Sequence edits in a minibinder against UPF0102 protein SAMN05444339_102388

The target is UPF0102 protein SAMN05444339_102388 from Rhodobacterales.

Target sequence: MQDGVRQRTNHYAGLAAEDIVARSYVARGCTEAARRWRGRGGEIDLILRDGIDVIFVEVKKSRTHAQAAQRVTRRQMDRICAAATEFVGTEPRGSLTPMRFDVATVDAAGQVRVIANAFGGW

Starting binder sequence: SEELREAIALLRAEIVLYKMAIDIDRGMRALHVRLARSFPKGSEDWRIAESNIRSLSERIEETKRKIEKRKRQLKEGLEEQARE

The predicted pose of the binder on its target:
């Protein structure tokens, strides 16, 4: 881990936040499948694989974790679920692919919290 | 304190998010019930759909428990805040 990640995160808004979050998943054994993946239903910030499971991550950065979490809306969740269904169409199990939807919040200091299985997963 | 206010705000945000998640999970569970009906009983696809239904049911119950825990923590935090 880099000592300057906190300060650079404060200067490099959403792109740095996605990178910090992606690294935390990879450190736990996931492999990165995509970033900013665009489907007909919307864009997905980060997609990871954990074996046959696919993890879709919405990344929210704000000054505090509470502020970041408050920015997640039901409409956004619905769009992410629709886009995820499109993404898994090419996975071995198609629409039966085990999916997980996480919300990852990043505060001003660059610290990550994960609200695992925040919506829509199995 | 600022730390206490932040903790309270985060608990409130998590409760809202988990309530929305239950609604979505119920919809997805209903979808998988319909998918299971579309496959031959006992087929591999049927078994996977049934497993997903069970997982969604378990997740809904787990999320309810998460909400109850956050509600208890929120009550404790608000009581502490009142004493400040």

Every structure and binding outcome here comes from computational prediction, and none is an experimental measurement.

1. Binder Leu17, in the first helix, rests against target Met77 and Ile115. Does changing leucine 17 to valine improve complementarity at the interface? Result: Yes, predicted binding improves, and this variant becomes the parent sequence. Val17 keeps target Ile115 and trades Met77 for Val72, while binder Ala13 and Met20 reach target Ala69 and Thr73, respectively. The shorter side chain probably lets the helix settle closer.

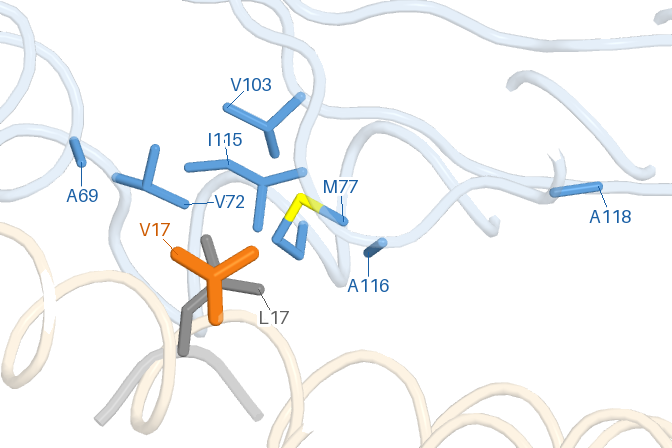
Leucine 17 to valine, with the old side chain gray, the new one orange, and target residues including Val72, Met77 and Ile115 blue. The close-ups each come from a single predicted structure, whose polar contacts are dashed; the text counts only contacts that most of the models share.

2. In the binder's second helix, Asp45 touches target Leu96 and Glu62 has no steady target partner. Are aspartate 45 to asparagine and glutamate 62 to aspartate tolerated together without loss of predicted affinity? Result: Yes, and predicted affinity even improves, so both join the parent sequence. Asn45 still touches target Leu96 and Asp62 remains unengaged. The contacts do not explain the gain, and neither edit can be credited alone.

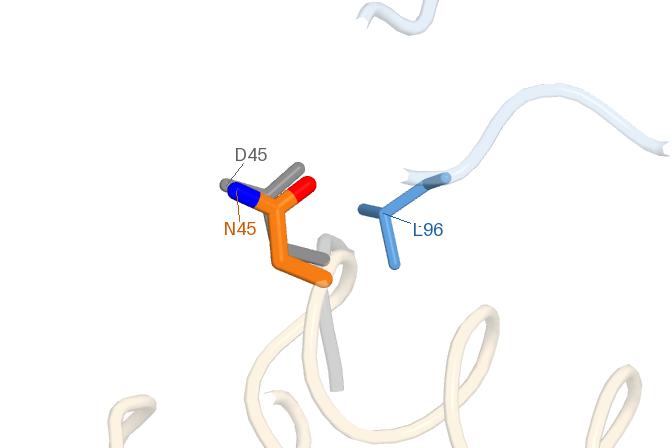
Aspartate 45 to asparagine, beside target Leu96.

3. Binder Leu10, in the first helix, lies against target His65, Ala66 and Arg113. Is leucine 10 to aspartate expected to enhance or reduce affinity? Result: It is expected to reduce affinity greatly, and the edit is dropped. Asp10 forms a salt bridge with target Arg113 and a hydrogen bond to the Ala66 backbone, but binder Glu14 and Met28 lose their packing against target Ile115 and Phe101. The polar bonds probably cannot repay the cost of putting a charge where a hydrophobic group sat.

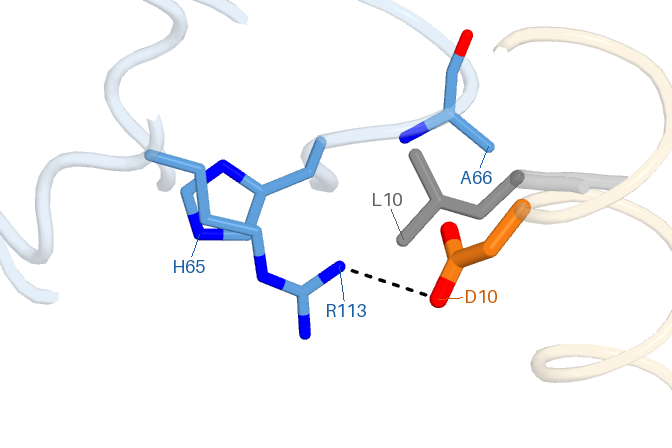
Leucine 10 to aspartate, with target His65, Ala66 and Arg113.

4. Binder Ala49, in the second helix, only grazes target Leu96. What would you anticipate from alanine 49 to leucine? Result: A large decline in predicted binding, so the parent sequence stands. Leu49 finds no steady target partner, and contacts shift elsewhere: binder His32 gains target Trp122, for example, while binder Tyr18, Ile24 and Leu35 lose target Ala116, Cys81 and Ser95. The added bulk may disturb how the helices sit together.

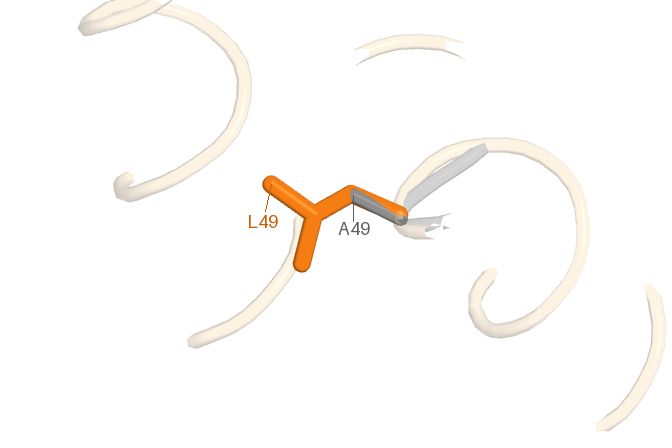
Alanine 49 to leucine, with the old binder overlaid on the new pose and no target residue near enough to draw.

5. In the binder's first helix, Ala7 has no lasting target contact and His32 brushes target Ser95 and Leu96. With alanine 7 to lysine and histidine 32 to asparagine, is binding predicted to be tighter or looser? Result: Neither; predicted affinity roughly matches that of the parent sequence, which is retained. Lys7 stays unengaged and Asn32 brushes target Leu96, suggesting that neither position contributes much here.

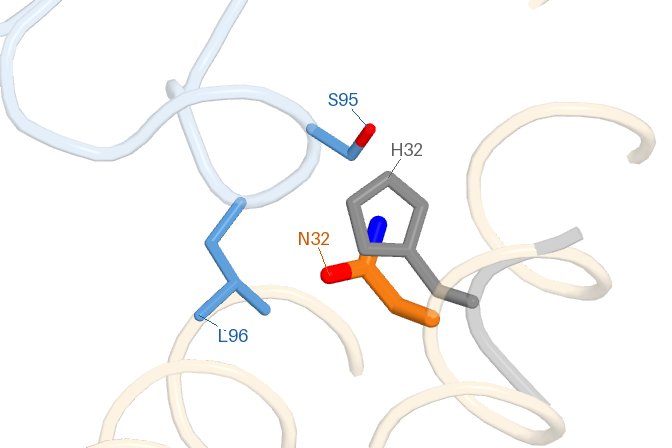
Histidine 32 to asparagine, with target Ser95 and Leu96.

6. Early in the first helix, binder Glu6 packs against and hydrogen-bonds to target Thr64, while binder Ala9 grazes target Ala66 and Gln70. Do glutamate 6 to aspartate and alanine 9 to valine improve complementarity? Result: No, predicted binding worsens, and neither is kept. Val9 meets target Ala66 and Gln70 more fully, but Asp6 loses the hydrogen bond. Aspartate may be too short, though this step does not separate the edits.

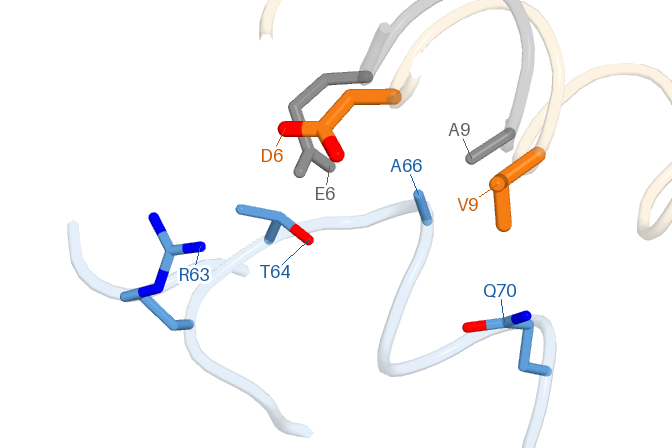
Glutamate 6 to aspartate and alanine 9 to valine, with target Thr64, Ala66 and Gln70.

7. Binder Asn52, in the second helix, hydrogen-bonds to the backbone of target Leu96. Is asparagine 52 to phenylalanine tolerated without loss of predicted affinity? Result: No, computed affinity falls, and Asn52 stays. Phe52 lies against target Leu96 and Trp122 but cannot make that bond, and binder Arg59 loses its bond to the target Met99 backbone. A large ring probably fits poorly beside this loop.

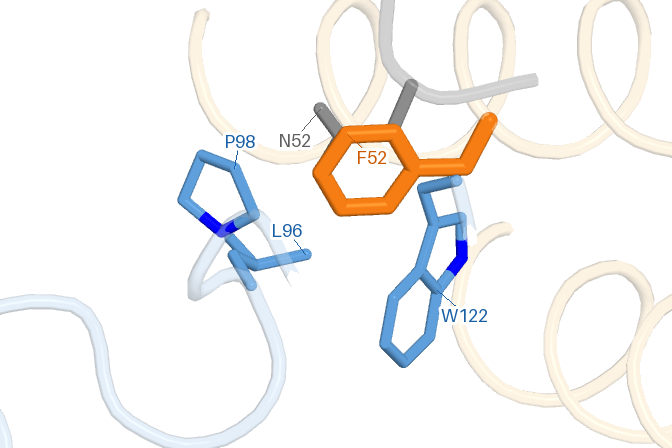
Asparagine 52 to phenylalanine, with target Leu96, Pro98 and Trp122.

8. In the first helix, binder Ala13 touches target Ala69, while binder Glu14 forms a salt bridge with target Arg113 and rests on Ile115. Are alanine 13 to tryptophan and glutamate 14 to phenylalanine expected to enhance or reduce affinity? Result: They are expected to reduce it, and both are dropped. Trp13 touches target Ala69 and Gln70, and Phe14 keeps target Ile115 but loses the salt bridge. Crowding, the missing charge pair, or both could be responsible.

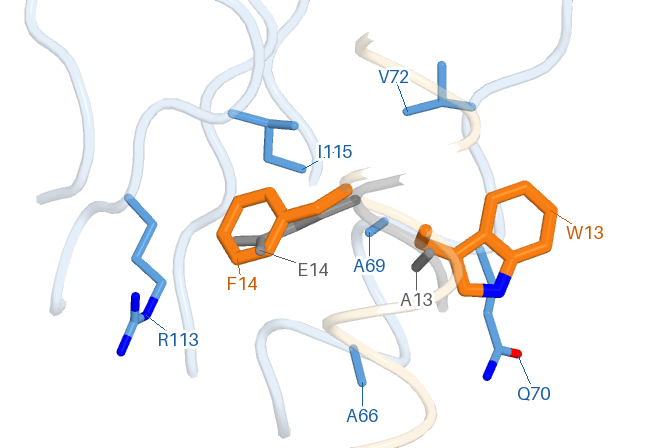
Alanine 13 to tryptophan and glutamate 14 to phenylalanine, with target Ala69, Gln70, Arg113 and Ile115.

9. Binder Ala21, midway along the first helix, lightly touches target Ala116 and Asn117, as binder His32 does target Ser95 and Leu96. What would you anticipate from alanine 21 to glycine with histidine 32 to asparagine? Result: A decline in predicted binding, leaving the parent sequence unchanged. Neither new residue holds a target contact, and binder Met28 loses target Phe101. Since Asn32 appears harmless in step 5, the likelier cause is glycine, which tends to destabilize helices.

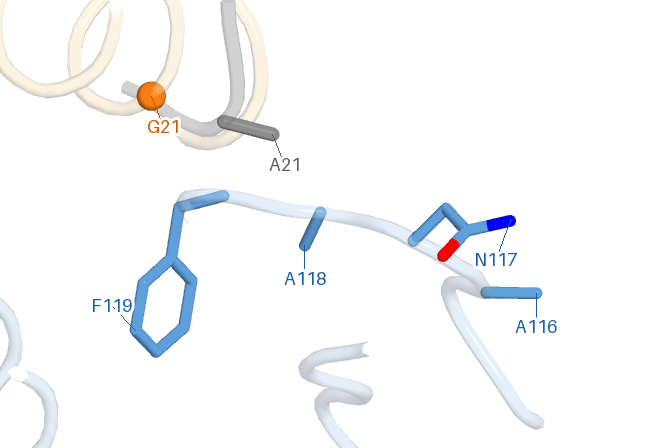
Alanine 21 to glycine, with target Ala116, Asn117, Ala118 and Phe119.

10. Binder Glu14 engages target Arg113 and Ile115, and binder Ala49 grazes target Leu96. With glutamate 14 to arginine and alanine 49 to leucine, is binding predicted to be tighter or looser? Result: Much looser in the prediction, so neither is kept. Arg14 leaves both partners for target Trp122, Leu49 touches target Leu96, and binder Leu35 and Phe39 lose target Ser95 and Leu96. Repulsion from target Arg113 is plausible, but Leu49 alone causes a large decline in step 4, so the arginine's share is unknown.

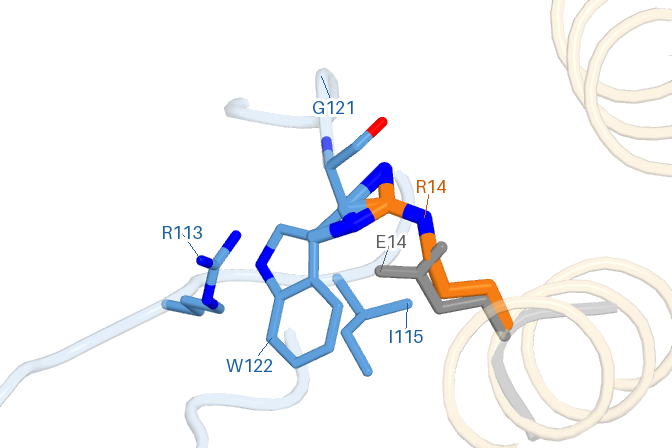
Glutamate 14 to arginine, with target Arg113, Ile115 and Trp122.

11. Binder Glu2, near the chain's start, has no steady target partner, while binder Asn52 bonds to the target Leu96 backbone. Do glutamate 2 to leucine and asparagine 52 to arginine improve complementarity? Result: No, modelled binding worsens, and the parent sequence stands. Leu2 is unengaged. Arg52 keeps the bond and adds packing against target Leu96 and Trp122, but first-helix contacts shift, with binder Glu14 and Tyr18 losing target Ile115 and Ala116. Alongside step 7, this suggests that size matters at position 52, although an effect of Leu2 is not excluded.

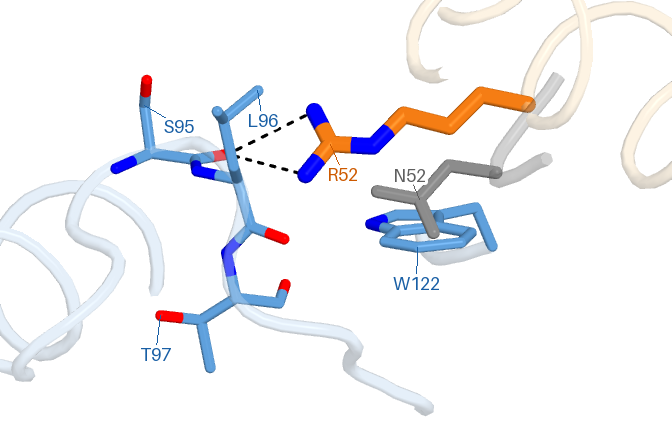
Asparagine 52 to arginine, with target Ser95, Leu96, Thr97 and Trp122.

12. Binder Met28, in the first helix, lies against Met99 and Phe101 on a target strand. Is methionine 28 to leucine tolerated without loss of predicted affinity? Result: Yes, and predicted affinity even improves, so Leu28 enters the parent sequence. It keeps target Phe101 and gives up Met99. Binder His32 and Arg59 gain packing against target Leu96 and Asn117, while binder Ile24 loses target Cys81. The less flexible leucine may meet the aromatic ring at a lower entropic cost.

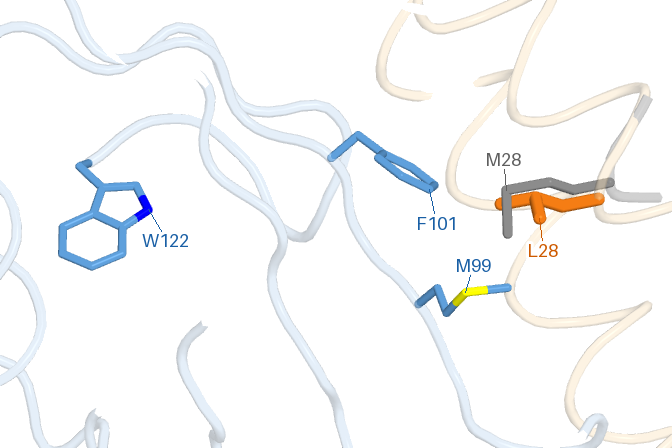
Methionine 28 to leucine, with target Met99, Phe101 and Trp122.

13. In the first helix, binder Leu10 touches target His65, Ala66 and Arg113, and binder Tyr18 touches target Ile115. Are leucine 10 to isoleucine and tyrosine 18 to phenylalanine expected to enhance or reduce affinity? Result: A reduction is expected, and both are dropped. Ile10 retains only target Ala66, while Phe18 keeps target Ile115 and adds Ala116. Isoleucine's branching near the backbone may fill the site less well, but either edit could be at fault.

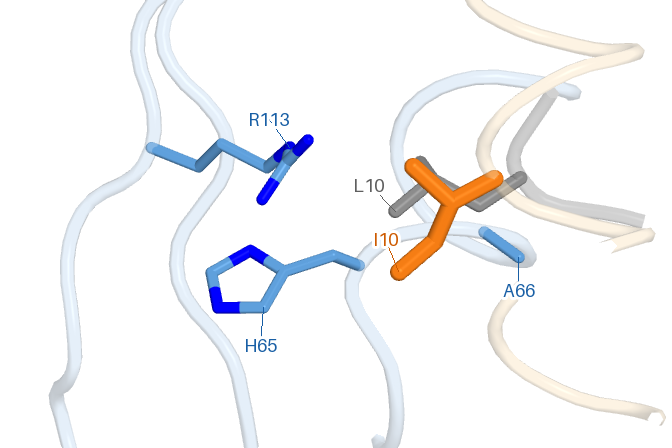
Leucine 10 to isoleucine, with target His65, Ala66 and Arg113.

14. Binder Leu28 meets target Phe101, and Phe39, in the binder's connecting loop, rests on target Leu96. What would you anticipate from leucine 28 to isoleucine with phenylalanine 39 to asparagine? Result: A decline in predicted binding, so neither is kept. Ile28 touches target Met99 and Phe101, but Asn39 loses target Leu96, and binder Asp23 no longer packs against target Arg74. Removing the ring's hydrophobic cover is a plausible cause, though it is not tested alone.

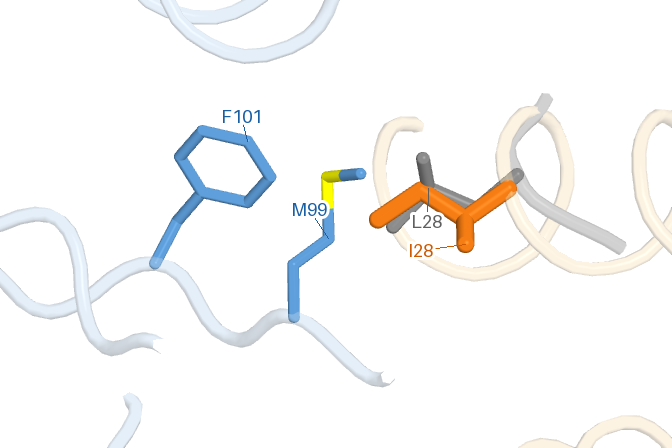
Leucine 28 to isoleucine, with target Met99 and Phe101.

15. Binder Leu10 sits against target His65, Ala66 and Arg113, and Asp23, further along the same helix, forms a salt bridge with target Arg74. With leucine 10 to methionine and aspartate 23 to glutamate, is binding predicted to be tighter or looser? Result: It is predicted to be looser, and the parent sequence stands. Met10 keeps those partners and adds target Ile115, while Glu23 only skims target Arg74. The lost salt bridge or methionine's flexibility could account for the decline.

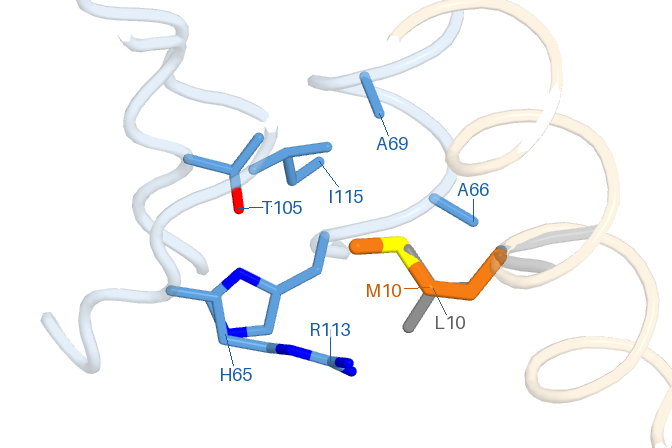
Leucine 10 to methionine, with target His65, Ala66, Arg113 and Ile115.

16. Binder Arg59, in the second helix, hydrogen-bonds to the target Met99 backbone and lies against target Asn117. Does arginine 59 to leucine improve complementarity? Result: No, predicted binding worsens greatly, and Arg59 stays. Leu59 only brushes target Asn117 and Phe119. The site probably needs arginine's reach and hydrogen-bond donors, both of which leucine lacks.

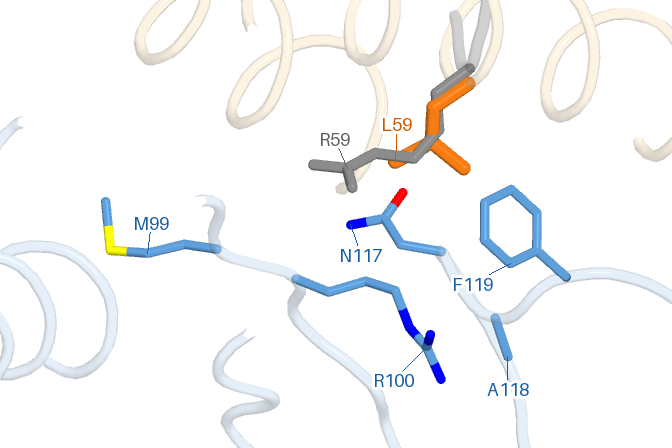
Arginine 59 to leucine, with target Met99, Asn117 and Phe119.

17. Binder His32 now packs against target Leu96. Is histidine 32 to tyrosine tolerated without loss of predicted affinity? Result: No, computed affinity drops, and His32 stays. Tyr32 keeps target Leu96 and adds a hydrogen bond to the Thr97 backbone, so the contacts do not explain the loss. With the smaller asparagine tolerated in step 5, bulk is one possible reason.

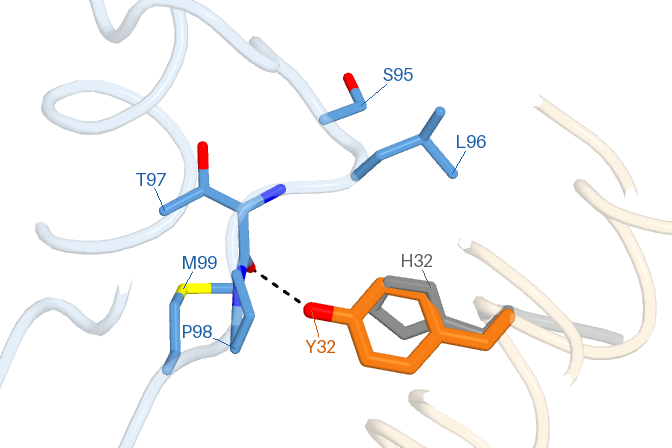
Histidine 32 to tyrosine, with target Ser95 through Met99.

18. Binder Ala13 rests on Ala69 in a target helix. Is alanine 13 to leucine expected to enhance or reduce affinity? Result: It is expected to reduce affinity, and the edit is dropped. Leu13 touches target Ala66, Ala69 and Gln70, while binder Arg59 loses target Asn117. As may also happen in step 8, a larger side chain probably holds the binder and target helices apart.

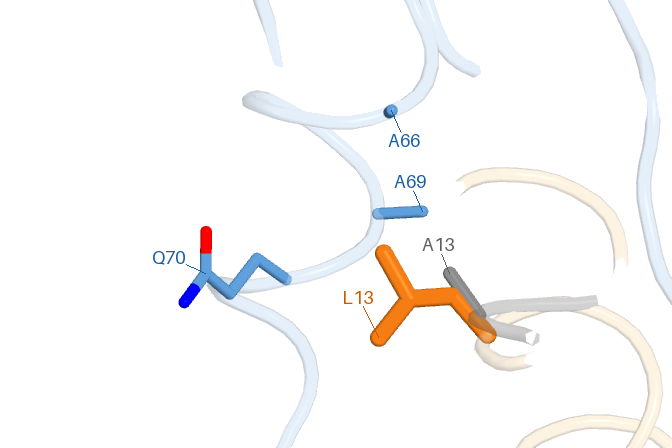
Alanine 13 to leucine, with target Ala66, Ala69 and Gln70.

The best design carries leucine 17 to valine, methionine 28 to leucine, aspartate 45 to asparagine and glutamate 62 to aspartate. It is predicted to bind far better than the start, with a confidently modelled interface.

Final binder sequence: SEELREAIALLRAEIVVYKMAIDIDRGLRALHVRLARSFPKGSENWRIAESNIRSLSERIEDTKRKIEKRKRQLKEGLEEQARE

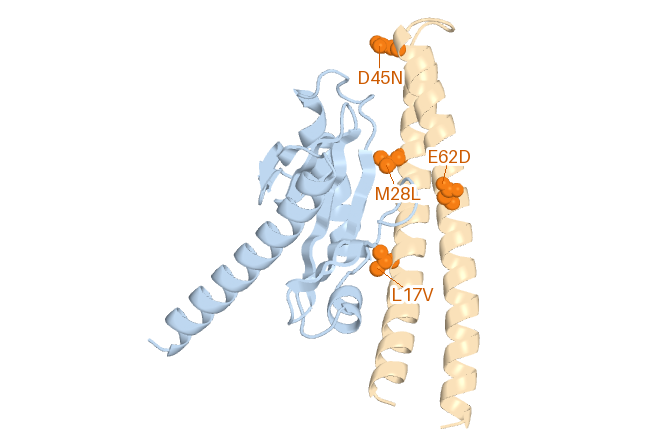
The final complex, with the target pale blue, the binder pale orange, and side chains that differ from the start as orange spheres.

Against this target, the predictions favor a first helix with a closely fitted hydrophobic face. Binder Leu10 meets target His65, Ala66 and Arg113; a small Ala13 faces target Ala69; a compact Val17 meets target Val72, Val103 and Ile115; and binder Ile24 and Leu28 meet target Phe101. Binder His32, Leu35, Phe39, Asn45 and Ile48 surround Leu96 in the target's loop.

Among polar residues, the predictions favor binder Arg59 and a compact Asn52, which bond to the target backbone at Met99 and Leu96, respectively. Binder Glu6, Glu14 and Asp23, paired with target Thr64, Arg113 and Arg74, also seem worth keeping, though each is changed only alongside another edit. The predictions disfavor aspartate at binder position 10, leucine at 59, added bulk at 13, 32, 49 or 52, and probably glycine at 21, even where the edit brings new contacts.